# Antibody variants against a bacterial Xre family regulator

An asparagine in a loop of the target, a bacterial DNA-binding transcriptional regulator of the Xre family, sat where two heavy-chain loops of an antibody Fv met. Nearby helices carried lysines and an arginine, while a glutamate and an aspartate supplied negative charge. All structures and effects on binding described here were computed, so they are plausible estimates and not measurements.

Target: MISYEPLWQTMKRHGATTYTLQAKAGISSSTIRRMQANESVSTNTLDTLCKFFNCELDDIVKFQPDEK

Starting antibody: VH: QVELVQSGAEVKKPGESLKISCKGSGYTLEKSNFGWVRQAPGKGLEWMGEINHYISSTEYSPSFQGQVTISADKSISTAYLQWSSLKASDTAMYYCARYRIDYPEDLYWGQGTLVTVSS VL: DIALTQPASVSGSPGQSITISCTGTSSNIGGNPFVSWYQQHPGKAPKLMIYEDDKRPSGVSNRFSGSKSGNTASLTISGLQAEDEADYYCSSPDASIETMVFGGGTKLTVL

Predicted complex (target, then binder):
Amino acid sequence: MISYEPLWQTMKRHGATTYTLQAKAGISSSTIRRMQANESVSTNTLDTLCKFFNCELDDIVKFQPDEK
Amino acid sequence: QVELVQSGAEVKKPGESLKISCKGSGYTLEKSNFGWVRQAPGKGLEWMGEINHYISSTEYSPSFQGQVTISADKSISTAYLQWSSLKASDTAMYYCARYRIDYPEDLYWGQGTLVTVSS
Amino acid sequence: DIALTQPASVSGSPGQSITISCTGTSSNIGGNPFVSWYQQHPGKAPKLMIYEDDKRPSGVSNRFSGSKSGNTASLTISGLQAEDEADYYCSSPDASIETMVFGGGTKLTVL
């Protein structure tokens, strides 16, 4: 699966909250809830997050093999 | 090998404009966030704001919003701090700091720029 | 202006251990963002001593350690040396103003 755990860590380093993502990065609340649930988002959302945090894609998402 | 060099000390009068600079050099600067810190004489450190060098997006502490302008020229790896009208209370040491979100231990500081505003 | 609360001064003798506190609120330290600590000698730029609550950058002595509990972060300096005499600042992101805040600073005197 695709995990957003790197995003939460990047936010902690930045001091950003989910409110920050909505108010300053323009990420909708429904998109935030999808990321919290490790669900799909558009690659445009990933591009926006990398630019906002000035970071790489692996600071936002990682591939995590599913448990058996 | 990352180095931050700030512009020289300034002596100004109230009402004058000023733009000070912080030029980065070294191995890799492309992922840099540049912050500005004020330290009034005999006082503590105050975070003023920062610029995301990649998208030229600025964030300000509320006390400094509308009081200064933070900007950058990424073609020469330089961040700026600017006043349109200086006040005596702007007398302070100003530091720039460079960091990367993905390497938080790699924090570099400029040498400081002393700004003196007196009549 | 929002600032984290630090004691104005602390002192110790060579070889002793001292602790500097940094107290905030639920909008900063208590919200569990990362805390950093900085050392500043007179006329010099600050130096990062602790990042991510308790980690030391390369080149920082293991005599310096950081901890955090609730609304309070702490910097402990063991084996106090004369060169440790400096000003010390903590920092934390603050969610209410969406930016970094510093503590008021602590002057450490080595007697």

Numbering runs sequentially along each chain. Each variant was compared with the parent sequence, meaning the best design up to that point.

Variant 1. Heavy-chain Asn52Trp and His53Leu, with light-chain Asn32Glu, underperformed badly in silico. In the parent sequence, heavy-chain Asn52 in CDR-H2 hydrogen-bonded to the backbone of target Lys51 and Phe52 and rested against that loop asparagine, Asn54. Heavy-chain His53 had no steady partner, and light-chain Asn32 made a backbone hydrogen bond with target Lys12. The variant could not be placed reliably, perhaps because tryptophan cannot reproduce a small amide's bonding geometry.

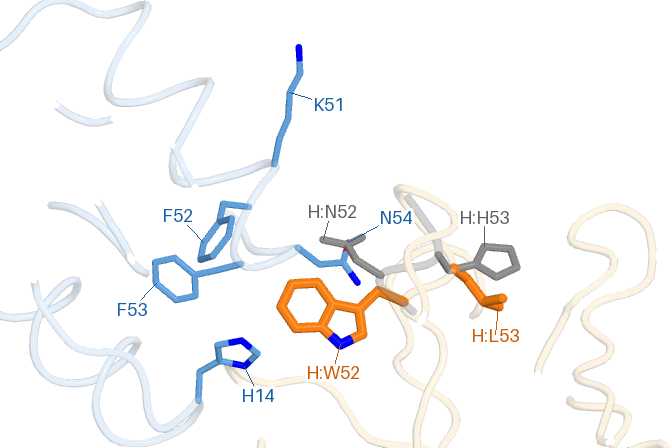
Heavy-chain Asn52Trp and His53Leu near target Lys51, Phe52 and Asn54, with old side chains gray, new ones orange and target residues blue. Each close-up shows one of several predicted models, with close polar atoms joined by dashes; some don't hold up in repeat predictions, and the text doesn't count them.

Variant 2. Heavy-chain Ile55Trp with light-chain Pro93Gln and Glu98Gly was predicted to bind far more weakly. The isoleucine had leaned on target Lys51. In CDR-L3, the proline had covered target Gly15, while the glutamate touched target Tyr19 and formed a salt bridge with Lys24. Glycine cannot supply that charge, although no dependable complex emerged to show which loss mattered.

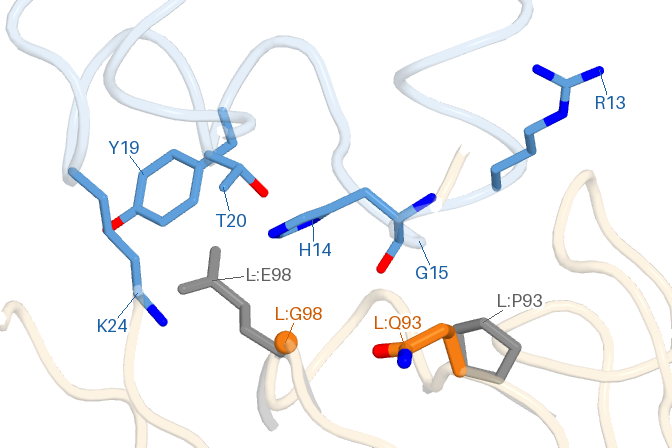
Light-chain Glu98Gly and Pro93Gln, overlaid on the parent pose near target Gly15, Tyr19 and Lys24.

Variant 3. Pairing heavy-chain Ile55Tyr with Asp102Trp also gave much weaker predicted binding. The isoleucine had contacted target Lys51, and the aspartate, in CDR-H3, had sat close to the similarly charged target Asp59. Any relief from repulsion may have been outweighed by two bulky rings, but the binding geometry was too uncertain to tell.

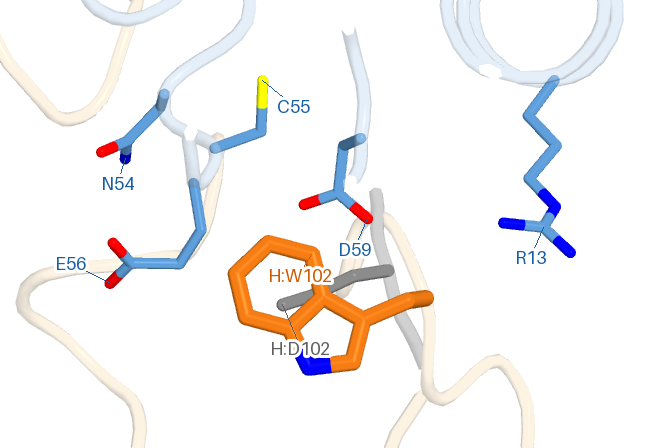
Heavy-chain Asp102Trp, overlaid on the parent pose near target Arg13, Glu56 and Asp59.

Variant 4. Heavy-chain His53Asp outperformed the parent sequence in silico. Where histidine had made no lasting contact, aspartate hydrogen-bonded to target Asn54, whose amide is a natural partner for a carboxylate. Heavy-chain Asp102 and Pro104 also settled against target Asp59 and Arg13, respectively, so the benefit may have come from the new bond, the closer CDR-H3 fit or both. The substitution was carried forward.

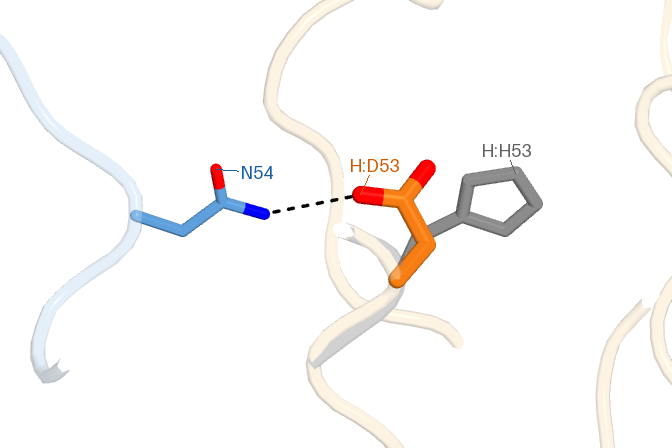
Heavy-chain His53Asp beside target Asn54.

Variant 5. With heavy-chain Asp53His and Ile101Phe plus light-chain Pro93His, the antibody was expected to bind far more weakly. The reversion removed the aspartate that bonded to target Asn54. The isoleucine had nestled against target Arg13, His14 and Phe53, and the proline against target Gly15. Larger rings may have crowded those spots, though no trustworthy arrangement was found.

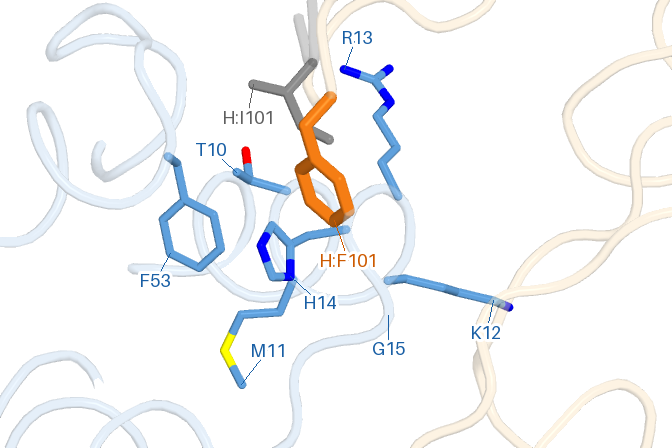
Heavy-chain Ile101Phe, overlaid on the parent pose near target Arg13, His14 and Phe53.

Variant 6. Heavy-chain Ser32Asp, Asp53Glu and Tyr54Ala together underperformed by a wide margin in silico. The serine had made a backbone hydrogen bond with target Asn54, the aspartate had bonded to the same residue, and the tyrosine had lain against target Lys51. The new pose was unresolved. Extra negative charge and the loss of an aromatic surface were both plausible causes.

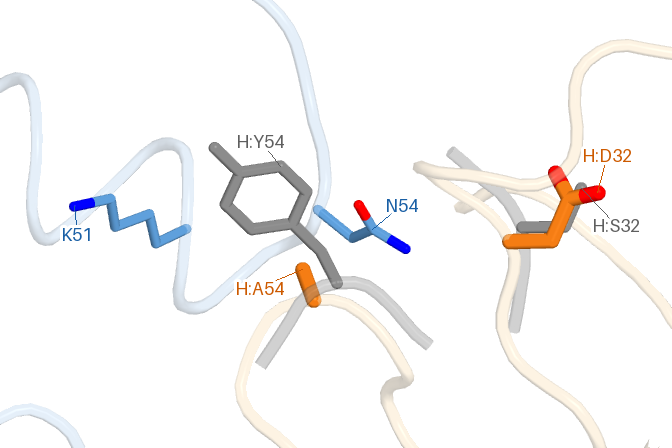
Heavy-chain Tyr54Ala and Ser32Asp near target Lys51 and Asn54.

Variant 7. Predicted binding weakened sharply with heavy-chain Asn52Leu and Asp102His plus light-chain Glu52Gln. Leucine lacks the amide with which asparagine could bond to target Lys51, Phe52 and Asn54, and neutral glutamine cannot preserve the glutamate's salt bridge to target Arg13. Removing the negative charge beside target Asp59 evidently did not compensate, and the antibody found no convincing position.

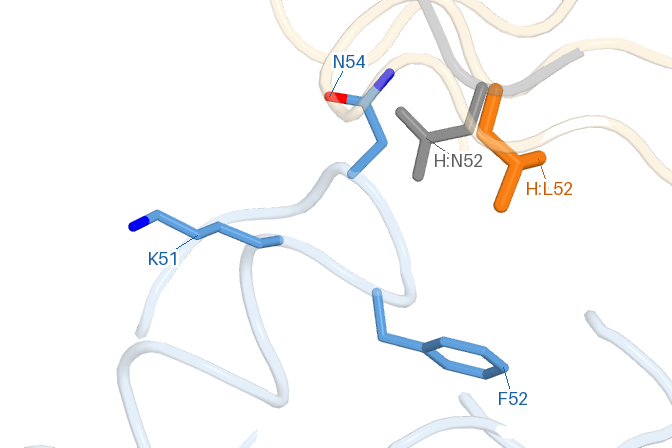
Heavy-chain Asn52Leu, overlaid on the parent pose near target Lys51, Phe52 and Asn54.

Variant 8. Heavy-chain Asp53Glu and Ile55Leu, combined with light-chain Glu98Tyr, greatly underperformed in silico. The heavy-chain substitutions kept their chemical character but reshaped side chains facing target Asn54 and Lys51. Tyrosine removed the charge that had paired with target Lys24. Without a reliable structure, these effects could not be separated.

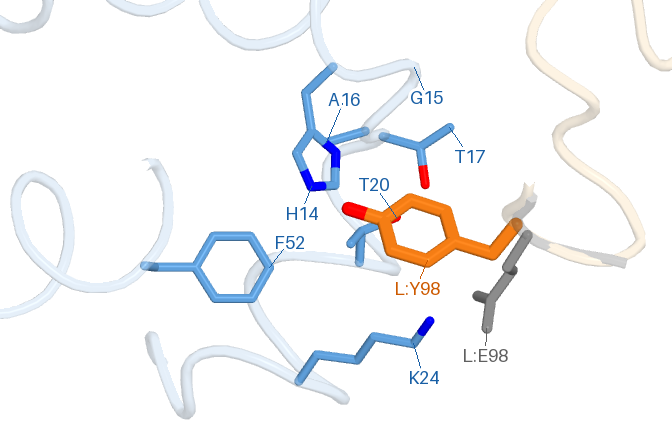
Light-chain Glu98Tyr, overlaid on the parent pose near target Thr17, Thr20 and Lys24.

Variant 9. Light-chain Pro33Ala was predicted to bind more weakly. This CDR-L1 proline had only grazed target Lys12, and alanine made no steady contact. The pose shifted, however, breaking the hydrogen bonds from heavy-chain Asp53 to target Asn54 and from light-chain Asn32 to target Lys12. Proline's rigidity may have supported the arrangement in this particular parent sequence.

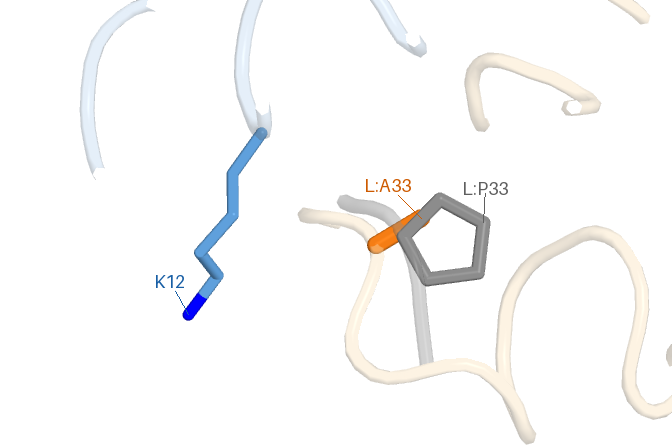
Light-chain Pro33Ala beside target Lys12.

Variant 10. Heavy-chain Ser32Asp and Tyr54Arg with light-chain Glu52His gave far weaker computed binding. The serine's position had been bonded to target Asn54, arginine brought positive charge to a position facing target Lys51, and histidine replaced the acidic partner of target Arg13. Poorer charge matching was a reasonable suspect, although the complex could not be modelled with confidence.

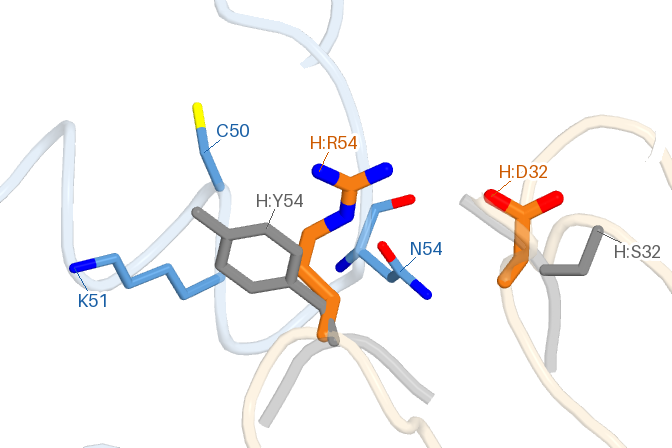
Heavy-chain Tyr54Arg and Ser32Asp, overlaid on the parent pose near target Cys50, Lys51 and Asn54.

Variant 11. Heavy-chain Glu30Leu underperformed in silico. Neither side chain at this CDR-H1 position held a steady target contact. Elsewhere, heavy-chain Pro104 left target Arg13 and light-chain Asn32 lost its bond to target Lys12, while other antibody residues gained contacts with target Asn54, Lys12 and His14. This mixed exchange did not clearly explain the result.

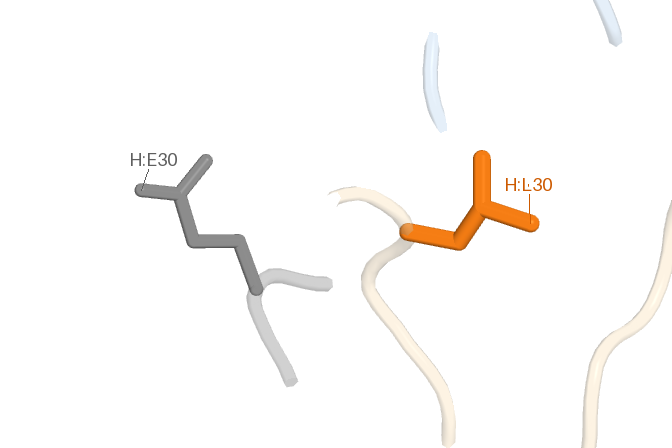
Heavy-chain Glu30Leu, with the parent antibody overlaid on the new pose and no target residue close enough to draw.

Variant 12. Heavy-chain Thr28Asn and Asp102Ser with light-chain Ala95Glu was predicted to bind more tightly. The small, neutral serine replaced a like-charge encounter with a hydrogen bond to target Asp59. The glutamate rested against target Thr17, which alanine had only brushed, and heavy-chain position 28 still had no steady partner. Heavy-chain Ile101 reached target Cys55 and light-chain Pro93 reached target His14, though light-chain Asn32 lost its bond to target Lys12. Relieved repulsion probably contributed, but no substitution was tested alone. All three were carried forward.

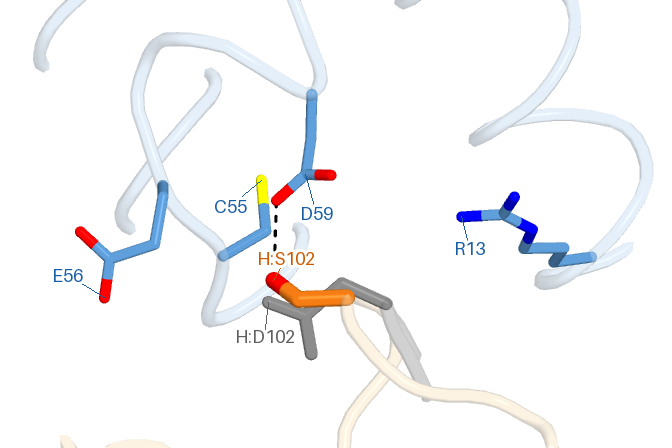
Heavy-chain Asp102Ser near target Arg13, Cys55, Glu56 and Asp59.

Variant 13. Light-chain Phe34Arg underperformed severely in silico. The CDR-L1 phenylalanine had lain across target Lys12 and Arg13. Arginine stayed against Arg13 and hydrogen-bonded to target Gln9 but gave up Lys12, and heavy-chain Pro104 lost contact with target Arg13. Despite new heavy-chain contacts with target Lys24 and Glu56, a positive side chain apparently suited this basic patch much less than an aromatic ring.

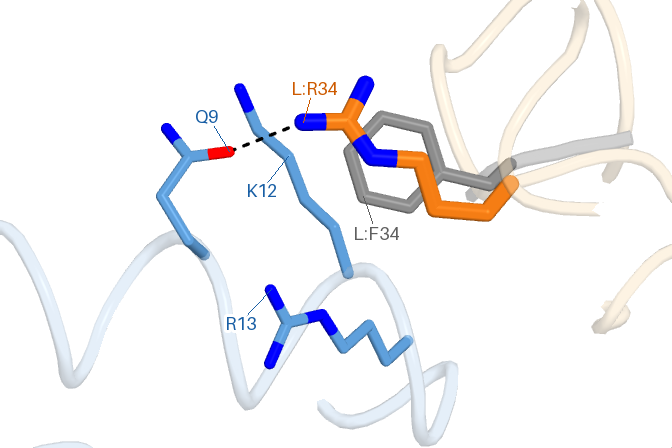
Light-chain Phe34Arg near target Gln9, Lys12 and Arg13.

Variant 14. Heavy-chain Lys31Met and Pro104Asp made predicted binding much weaker. The lysine had touched target Asn54 and Glu56, and the proline had touched target Arg13. No credible pose remained to inspect, but losing a positive charge near the target's glutamate or loosening CDR-H3 could each have hurt.

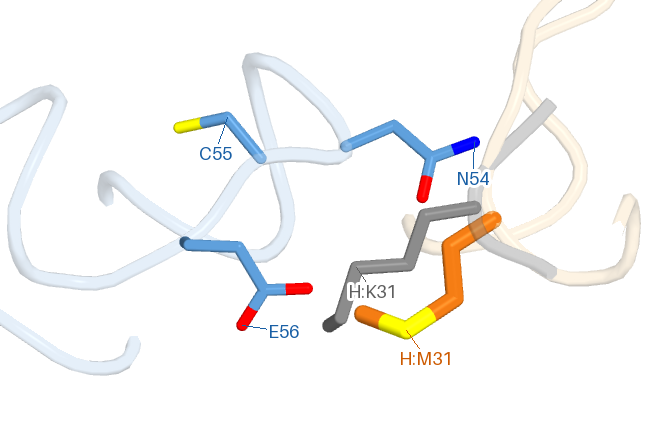
Heavy-chain Lys31Met, overlaid on the parent pose near target Asn54, Cys55 and Glu56.

Variant 15. Heavy-chain Asp53Phe with light-chain Pro33Ala outperformed the parent sequence in silico. Phenylalanine gave up the aspartate's hydrogen bond and only skimmed target Asn54, while alanine, like proline, grazed target Lys12. Heavy-chain Glu30 gained a backbone hydrogen bond with target Asn54, and heavy-chain Ile101 reached target Thr10. Against that, light-chain Pro93 left target His14, and light-chain Lys68 approached the similarly charged target Lys12. Since Pro33Ala alone had underperformed in an earlier parent sequence, its effect may depend on context, and the contacts offered no clear explanation. Both substitutions were kept.

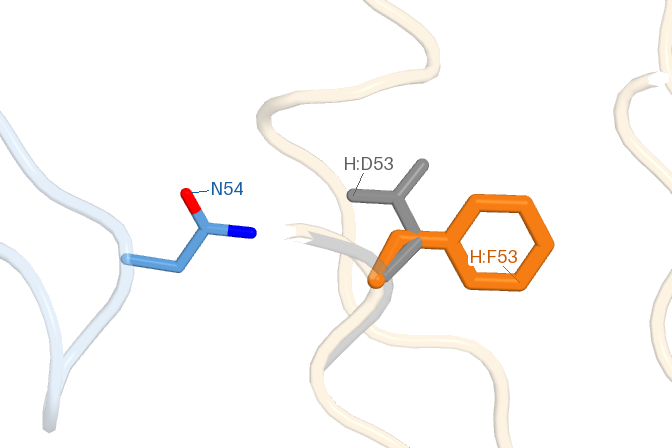
Heavy-chain Asp53Phe beside target Asn54.

The best design overall was variant 15, predicted to bind far more tightly than the start, with a confidently modelled interface. Relative to the start, it carried heavy-chain Thr28Asn, His53Phe and Asp102Ser, and light-chain Pro33Ala and Ala95Glu.

Final antibody: VH: QVELVQSGAEVKKPGESLKISCKGSGYNLEKSNFGWVRQAPGKGLEWMGEINFYISSTEYSPSFQGQVTISADKSISTAYLQWSSLKASDTAMYYCARYRISYPEDLYWGQGTLVTVSS VL: DIALTQPASVSGSPGQSITISCTGTSSNIGGNAFVSWYQQHPGKAPKLMIYEDDKRPSGVSNRFSGSKSGNTASLTISGLQAEDEADYYCSSPDESIETMVFGGGTKLTVL

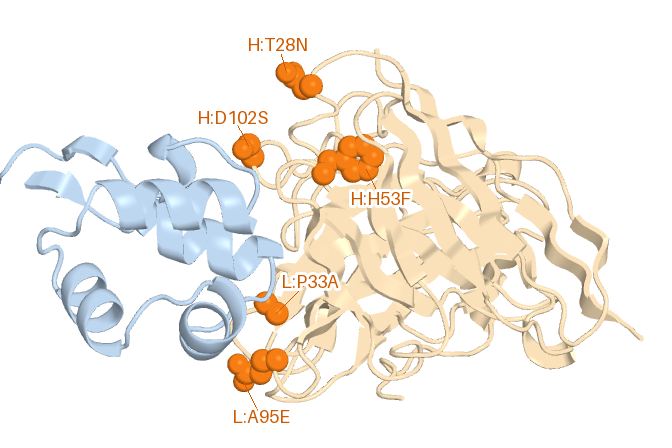
The whole final complex, with the target pale blue, the antibody pale orange and side chains that differ from the start as orange spheres.

The predictions favor a binder that surrounds target Asn54 with hydrogen bonds, here from the small amide of heavy-chain Asn52 and backbone bonds involving heavy-chain Glu30 and Ser32. Heavy-chain position 53 need not join in, since both aspartate and phenylalanine appeared in improved designs. Nonpolar and aromatic side chains suit the long stems of the target's basic residues: heavy-chain Tyr54 and Ile55 on target Lys51, heavy-chain Ile101 and Pro104 on target Arg13, and light-chain Phe34 across target Lys12 and Arg13. Compact light-chain Pro93 covers target Gly15.

They also favor matched charges, with light-chain Glu52 and Glu98 opposite target Arg13 and Lys24, heavy-chain Lys31 opposite target Glu56, and a small neutral donor such as heavy-chain Ser102 beside target Asp59. The clearest things to avoid are arginine at light-chain position 34 and, less severely, leucine at heavy-chain position 30. Enlarging closely packed side chains and removing salt bridges also look unfavorable, although that evidence came only from combined substitutions.